# Nanobody mutations at the surface of a Gymnopilus Pop8-like protein

Target, a ribonucleases P/MRP subunit Pop8-like domain-containing protein from Gymnopilus: MTSESLSTNNHYLRFSIAPSTTSELSARKVISDALTESFGLTSASTNVDILWLSGDGSQCIVRCHKEDTAKLAGALASRTDSPRLTLQTESPFLPSLLSLGPSL

Starting binder, a nanobody (VHH): QVQLVESGGGVVQPGRSLRLSCAASGSISSIFNMGWYRQAPGKQRELVASILSRDGETNYADSVKGRFTISRDNSKNTMYLQMNSLKPEDTAVYYCYAYVLPPGISNVGDIPGYWGQGTQVTVSS

Folding the sequences together gives this model.
């Protein structure tokens, strides 16, 4: 089996971050704390990859397993503490979260 | 700046294979994501396949899974789309694309995208 012959079981989410954080470690902690607060300690080990954090720290793109998408989004939406990660878009295809550049 | 040039299109019979190439020039070490879109006459452009530079993760449209394979040759700054078991429905102009992380401080909200000029693939008996 190769990854070329299967659709990925991953899902991609784009969040805005307010107030901005320039630390990937801080963003990971917010995600981990949110999952723990909503679903308990074992959910804090959910595999979440930060694929991109913008240079000003106001946005990030995150990858998780598709079955964890609702859990992650719900946990972050339930938080009232700073910083807030607010879901902007999500997709099983990463390019859907990105600008496409000039028209053809 | 990234410039993308496609090649390898042509006219083939159903069931045959083609290999598309996309040669990138410029700062390819900063590429975030690359892949292929296609557009058939009178239809909207659709994503075909993509590859993430960070770890090589691939994604495919359902219509091409098991038949098409995307790959990248980092030593030659070239991405490939191997297209096997071609069907008339695969007839389209195929465009390569790349999203490139900006140098220095990243811009809020945007990762710039670049397109090639397109290469025609026609599958007809």
């Amino acid at each position: 089996m190769t990854s070329e012959s299967l659709s990925t079981n991953n899902h991609y989410l784009r969040f805005s971050i307010a107030p901005s954080t320039t630390s990937e470690l801080s963003a990971r902690k917010v995600i981990s704390d949110a999952l723990t607060e909503s679903f308990g300690l074992t959910s804090a080990s959910t595999n979440v990859d930060i694929l991109w954090l913008s240079g000003d720290g106001s946005q990030c793109i995150v990858r998780c397993h598709k079955e964890d998408t609702a859990k992650l989004a719900g946990a972050l939406a339930s938080r009232t503490d700073s910083p807030r990660l607010t879901l902007q878009t999500e997709s099983p295809f990463l390019p859907s979260l990105l600008s496409l550049g000039p028209s053809l | 700046q990234v410039q993308l040039v496609e090649s390898g299109g042509g006219v083939v019979q159903p069931g045959r294979s083609l290999r598309l190439s996309c040669a990138a020039s410029g700062s390819i070490s900063s590429i975030f994501n690359m892949g292929w879109y296609r557009q058939a006459p009178g239809k909207q452009r659709e994503l075909v396949a993509s590859i993430l530079s960070r770890d090589g993760e691939t994604n495919y449209a359902d219509s091409v899974k098991g038949r098409f394979t995307i790959s990248r040759d980092n030593s030659k700054n070239t991405m490939y789309l191997q297209m096997n078991s071609l069907k008339p429905e695969d007839t389209a102009v195929y465009y390569c694309y790349a999203y490139v992380l900006p140098p220095g401080i990243s811009n809020v909200g945007d990762i710039p995208g670049y397109w090639g000029q397109g290469t025609q693939v026609t599958v007809s008996s």

The site spans the target's strands (including L51, W52 and R63), a helical segment (L94, P95 and L98) and neighboring loops. Residues are numbered sequentially along each chain, without an antibody numbering scheme. All structures and binding outcomes are predicted, not measured. Mutations are in the binder, and each variant is compared with its parent sequence, the best design up to that point.

## Y97→R/Y99→P

In CDR3, Y97 rests on target P95, while Y99 contacts target L98, S99 and L100 and hydrogen-bonds to the backbone of the last two. Y97→R/Y99→P renders the binder far less potent in the prediction, with no reliable placement. Losing two aromatic rings probably strips this nonpolar patch of cover, although proline may also distort the binder's backbone.

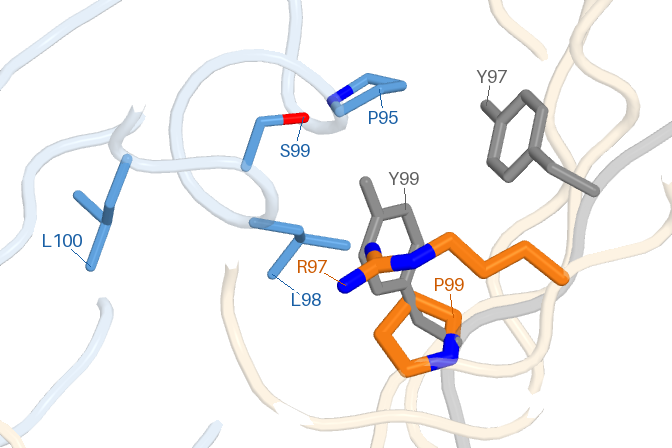
Y97→R/Y99→P near target P95, L98, S99 and L100, with old side chains gray, new ones orange and target residues blue. Here and below, any dashes link polar atoms that lie close in one sampled model; some don't hold up in repeat predictions, and the text doesn't count them.

## I105→P

CDR3 residue I105 has no persistent contact with the target. The predicted affinity conferred by I105→P roughly equals that of the parent sequence, which is retained. Proline also stays clear of the target, likely explaining the tolerance.

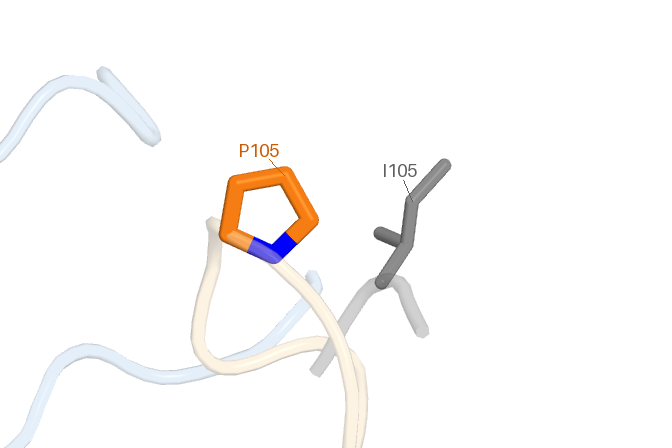
I105→P, with the old binder laid onto the new pose and no target residue close enough to draw.

## D55→G

D55, in CDR2, forms a salt bridge with target R63. The D55→G variant is predicted to bind less tightly than the parent sequence, and its position is uncertain. Glycine cannot pair with arginine, suggesting that the bridge contributes.

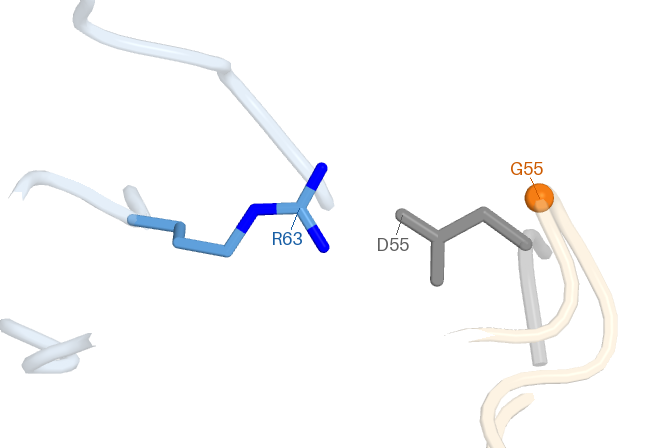
D55→G beside target R63.

## D55→S

The same partner of target R63 now becomes serine. Once D55→S is made, the modelled binder grips far more loosely than the parent sequence and cannot be placed reliably. A neutral hydroxyl apparently cannot replace the carboxylate, though the contacts do not explain why serine fares worse than glycine.

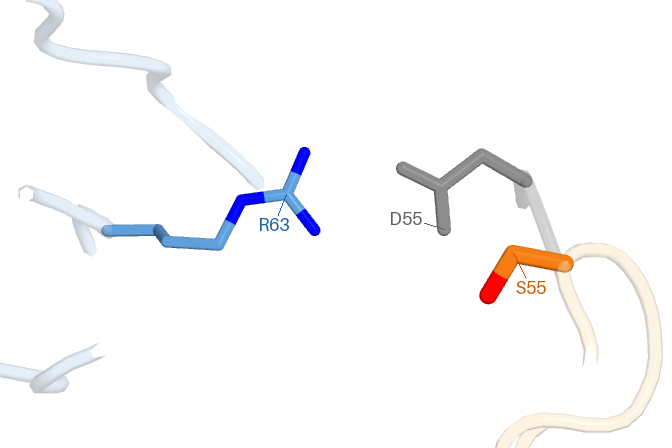
D55→S beside target R63.

## F32→M/Y99→S

F32, in CDR1, nestles among target L51, W52, L94 and L98, and Y99 covers target L98 to L100. Given F32→M/Y99→S, the variant is expected to fall far short of the parent sequence in binding. No dependable complex emerges. Lost aromatic packing is a plausible cause, but the two effects are not separated.

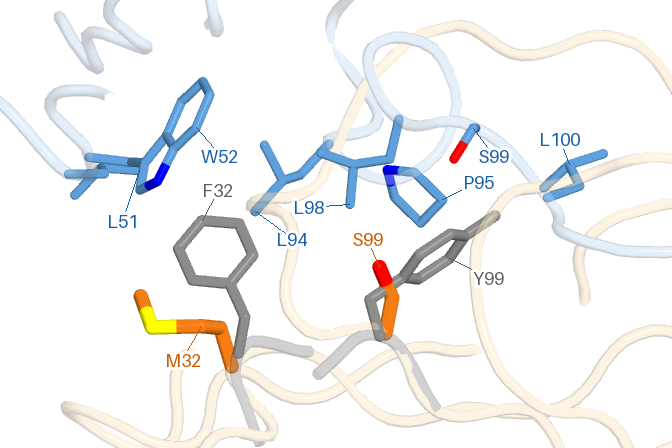
F32→M/Y99→S laid onto the earlier pose, near target L51, W52, L94, L98 and L100.

## S50→Q

S50, in CDR2, only grazes target P95. S50→Q renders the binder more potent in the prediction and is carried forward. Glutamine lies against target F93 and hydrogen-bonds to the backbone of target L94, probably because it has the reach that serine lacks. The binder shifts: its E57 gains packing with target N10 and its N59 bonds to the target P92 backbone, while its Y99 loses packing with target S99 and L100.

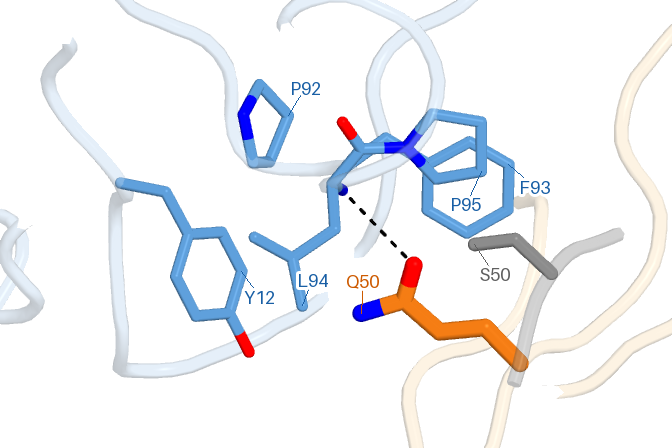
S50→Q near target P92, F93, L94 and P95.

## D55→L/I111→V

D55 pairs with target R63, and CDR3 residue I111 leans on target W52 and L98. The computed affinity conferred by D55→L/I111→V trails that of the parent sequence by a wide margin, with no trustworthy pose. Given the other substitutions at 55, the lost charge could suffice, although the shorter valine may contribute.

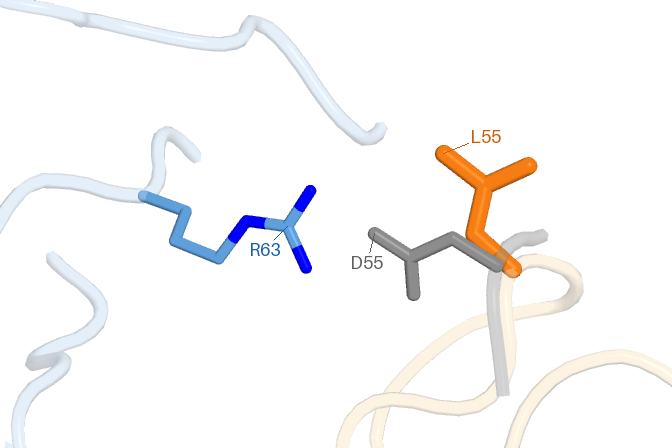
D55→L laid onto the earlier pose, beside target R63.

## Y97→D/I111→F

Y97 touches target P95, and I111 touches target W52 and L98. The Y97→D/I111→F variant is predicted to bind more tightly than the parent sequence and replaces it.

D97 makes no lasting contact, whereas F111 meets target W52, I61 and L98 and forms a backbone hydrogen bond with L98. The ring plausibly fills this hydrophobic space better, but neither mutation is tested alone. In the shifted pose, binder R54 gains a salt bridge with target E24 and binder Y37 reaches target F93, while binder N33, L47 and Q50 each lose some packing.

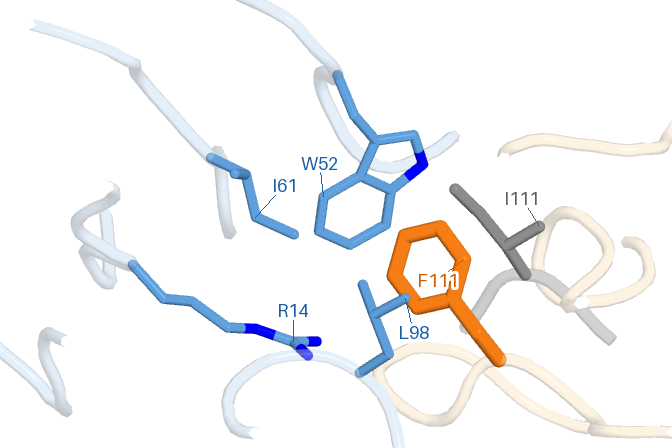
I111→F among target R14, W52, I61 and L98.

## V108→A

V108, in CDR3, brushes target S54, D56 and S58. Once V108→A is made, the modelled binder grips about as tightly as the parent sequence, which stays in place. Alanine touches target Q59, and its backbone hydrogen-bonds to target R14. These contacts seem to bring little net benefit.

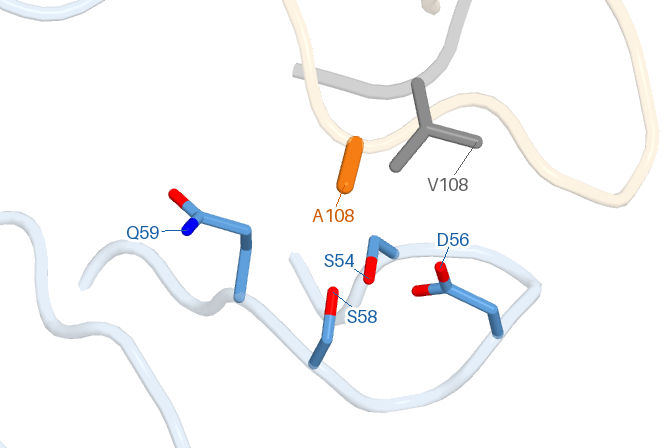
V108→A near target S54, D56, S58 and Q59.

## F32→S/Y99→F

F32 sits in the cluster of target L51, W52, L94 and L98, and Y99 now lies on target P95 and L98. Given F32→S/Y99→F, the variant is expected to fall well short of the parent sequence, and its docking is unresolved. Serine is the likelier culprit, since it removes a whole ring where phenylalanine removes only a hydroxyl.

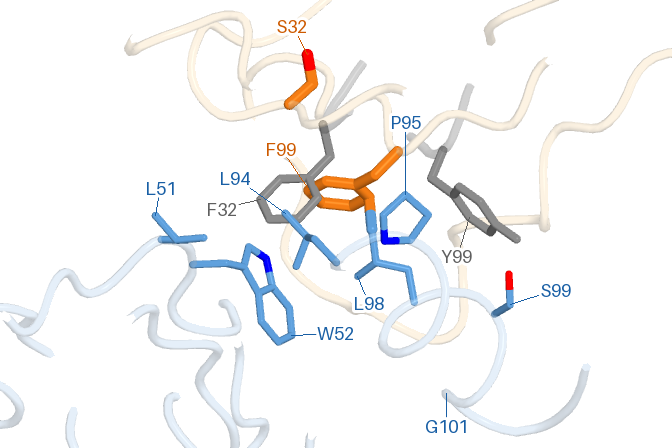
F32→S/Y99→F near target L51, W52, L94, P95 and L98.

## R54→G/E57→Y

In CDR2, R54 forms a salt bridge with target E24 and hydrogen-bonds to the backbone of target I50 and L51. E57 pairs with target R63 and hydrogen-bonds to target N10 and Y12. R54→G/E57→Y renders the binder much less potent in the prediction, leaving no credible pose. Removing both charges probably dismantles this polar network, though each mutation's share is unknown.

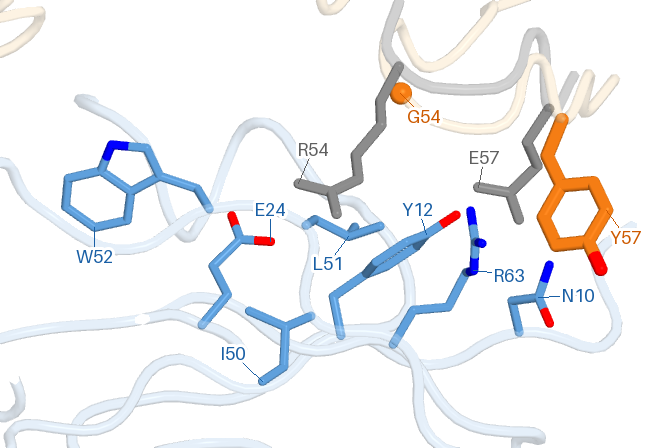
R54→G/E57→Y laid onto the earlier pose, near target N10, Y12, E24, I50, L51 and R63.

## F32→Q/L101→Y

F32 contacts target L51, W52, L94 and L98, while CDR3 residue L101 only skims target W52. The predicted affinity conferred by F32→Q/L101→Y lies far below that of the parent sequence, and placement is unreliable. A polar amide likely suits the hydrophobic cluster poorly, although crowding by tyrosine cannot be excluded.

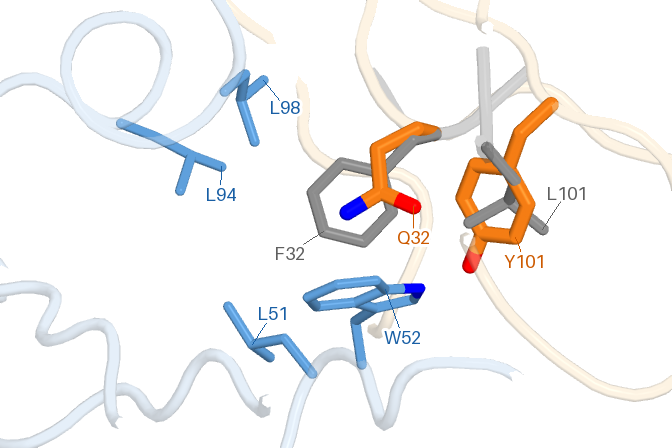
F32→Q/L101→Y laid onto the earlier pose, near target L51, W52, L94 and L98.

## N33→L/V108→A

CDR1 residue N33 makes glancing contact with target P95 and L98, as V108 does with target S54, D56 and S58. The N33→L/V108→A variant is predicted to bind more tightly and becomes the parent sequence. L33 settles against target L94 and P95, binder Q50 gains contact with P95, and A108 again meets target R14 and Q59. Because V108→A alone made little difference, the gain probably comes from leucine matching the nonpolar helix surface.

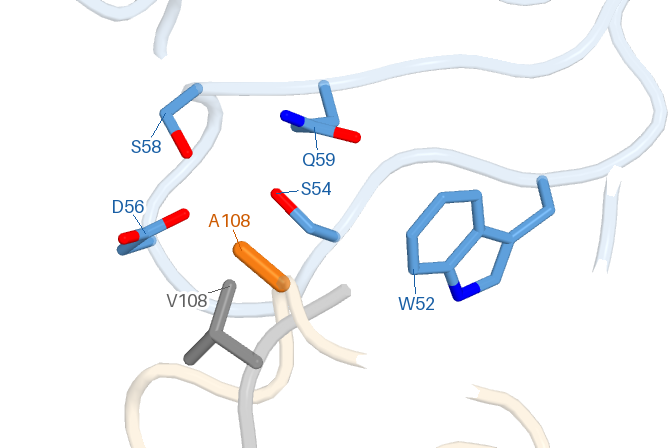
V108→A near target W52, S54, D56, S58 and Q59.

## A108→I/G109→R

A108 and G109 both hydrogen-bond to target R14 through their backbones, and A108 touches target Q59. Once A108→I/G109→R is made, the modelled grip is far looser than that of the parent sequence. I108 contacts target W52 instead, and R109 touches target L100 while sitting close to R14. The loss of both hydrogen bonds and repulsion between the arginines are plausible causes.

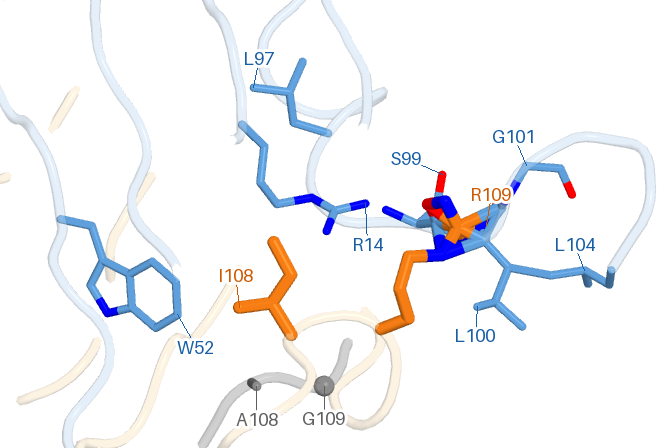
A108→I/G109→R near target R14, W52 and L100, with the old binder laid onto the new pose.

## F32→L/F111→E

F32 and F111 share target W52 and L98, with F32 also reaching target L51 and L94, and F111 target I61. Given F32→L/F111→E, the variant is expected to fall far short of the parent sequence. L32 keeps only L98, and E111 has no stable partner. The pose shifts, and binder Y60 and D62 lose hydrogen bonds to target S5 and S7. A smaller side chain and a charged one probably leave the hydrophobic center poorly filled.

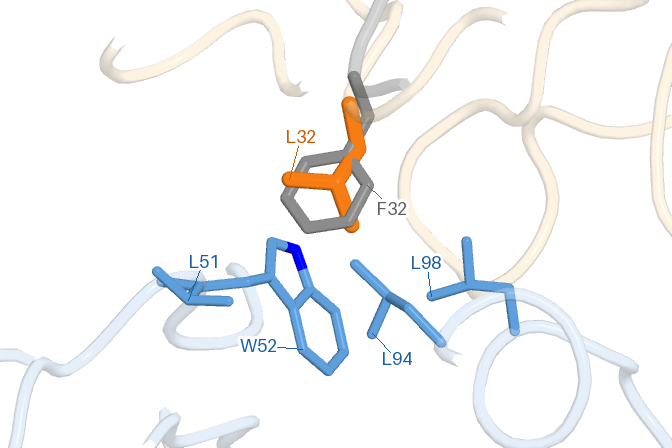
F32→L among target L51, W52, L94 and L98.

## Y99→F

Y99 lies against target P95 and L98. Y99→F renders the binder neither appreciably more nor less potent in the prediction and is not adopted. Phenylalanine keeps both contacts, so the hydroxyl appears dispensable. This supports serine as the main problem in F32→S/Y99→F.

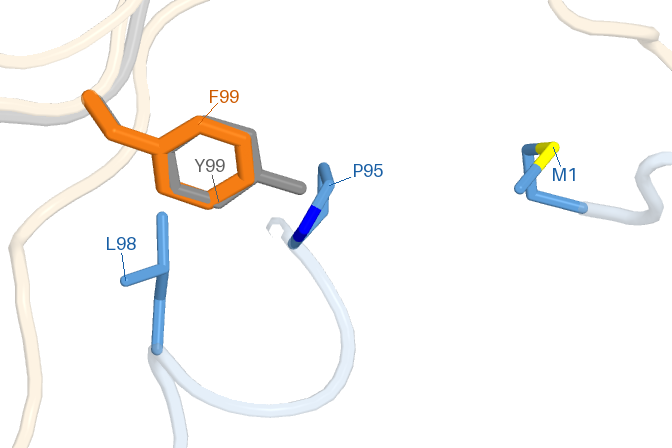
Y99→F near target M1, P95 and L98.

## F111→S

F111 fits against target W52, I61 and L98 and bonds to the L98 backbone. The computed affinity conferred by F111→S trails far behind that of the parent sequence. Serine retains only packing with L98. Binder F32 and L101 pick up target I61 and W52, respectively, but binder Y37, P102 and G109 lose contacts. This single mutation suggests that the ring both fills the site and steadies its surroundings.

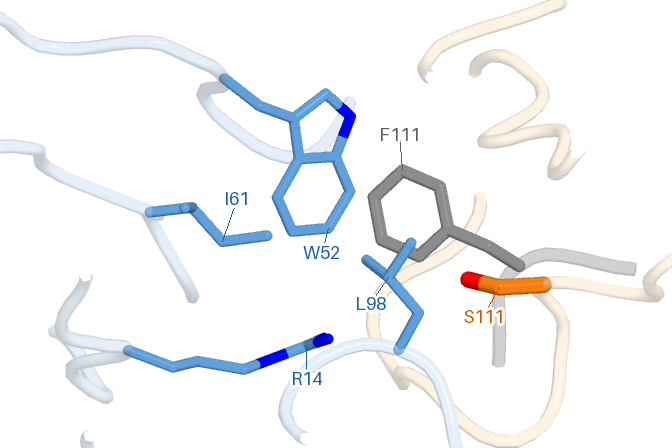
F111→S among target R14, W52, I61 and L98.

## L33→I

L33 rests on target L94 and P95. The L33→I variant is predicted to bind about as well as the parent sequence, which is kept. Isoleucine preserves both contacts, and binder Q50 regains target F93. Nonpolar bulk seems to matter more here than branching.

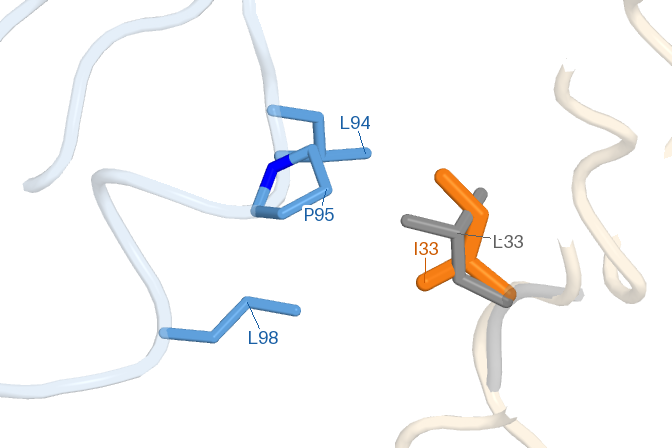
L33→I near target L94, P95 and L98.

## Resulting design and site preferences

The best design carries N33→L/S50→Q/Y97→D/V108→A/I111→F. It is predicted to bind far better than the starting binder, and its interface is modelled with confidence.

Final sequence: QVQLVESGGGVVQPGRSLRLSCAASGSISSIFLMGWYRQAPGKQRELVAQILSRDGETNYADSVKGRFTISRDNSKNTMYLQMNSLKPEDTAVYYCDAYVLPPGISNAGDFPGYWGQGTQVTVSS

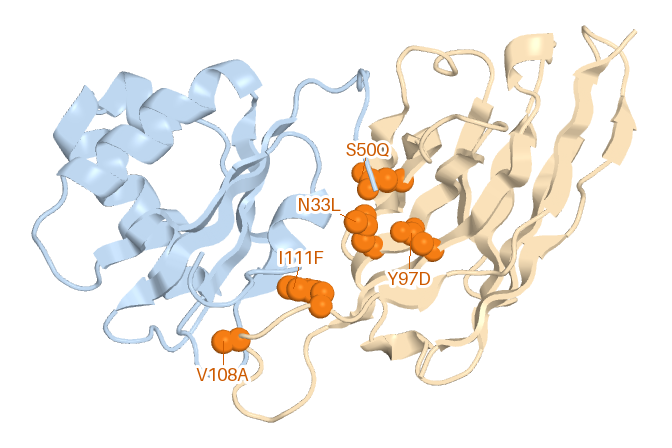
The final complex, with the target pale blue, the binder pale orange and side chains that differ from the start as orange spheres.

The predictions favor a hydrophobic center over target L51, W52, I61, L94, P95 and L98. Binder position 111 prefers phenylalanine, 33 takes leucine or isoleucine, and 99 takes tyrosine or phenylalanine. F32 also appears important, although it is only ever mutated alongside another residue.

Around this center, the models favor glutamine at binder position 50, an acidic D55 facing target R63, and keeping R54 and E57 to pair with target E24 and R63. Binder position 108 accepts alanine or valine, G109 offers its backbone to target R14, and position 105 tolerates proline. The predictions argue against small or polar replacements for the central aromatic residues, neutralizing the CDR2 charges, and adding bulk and positive charge beside target R14.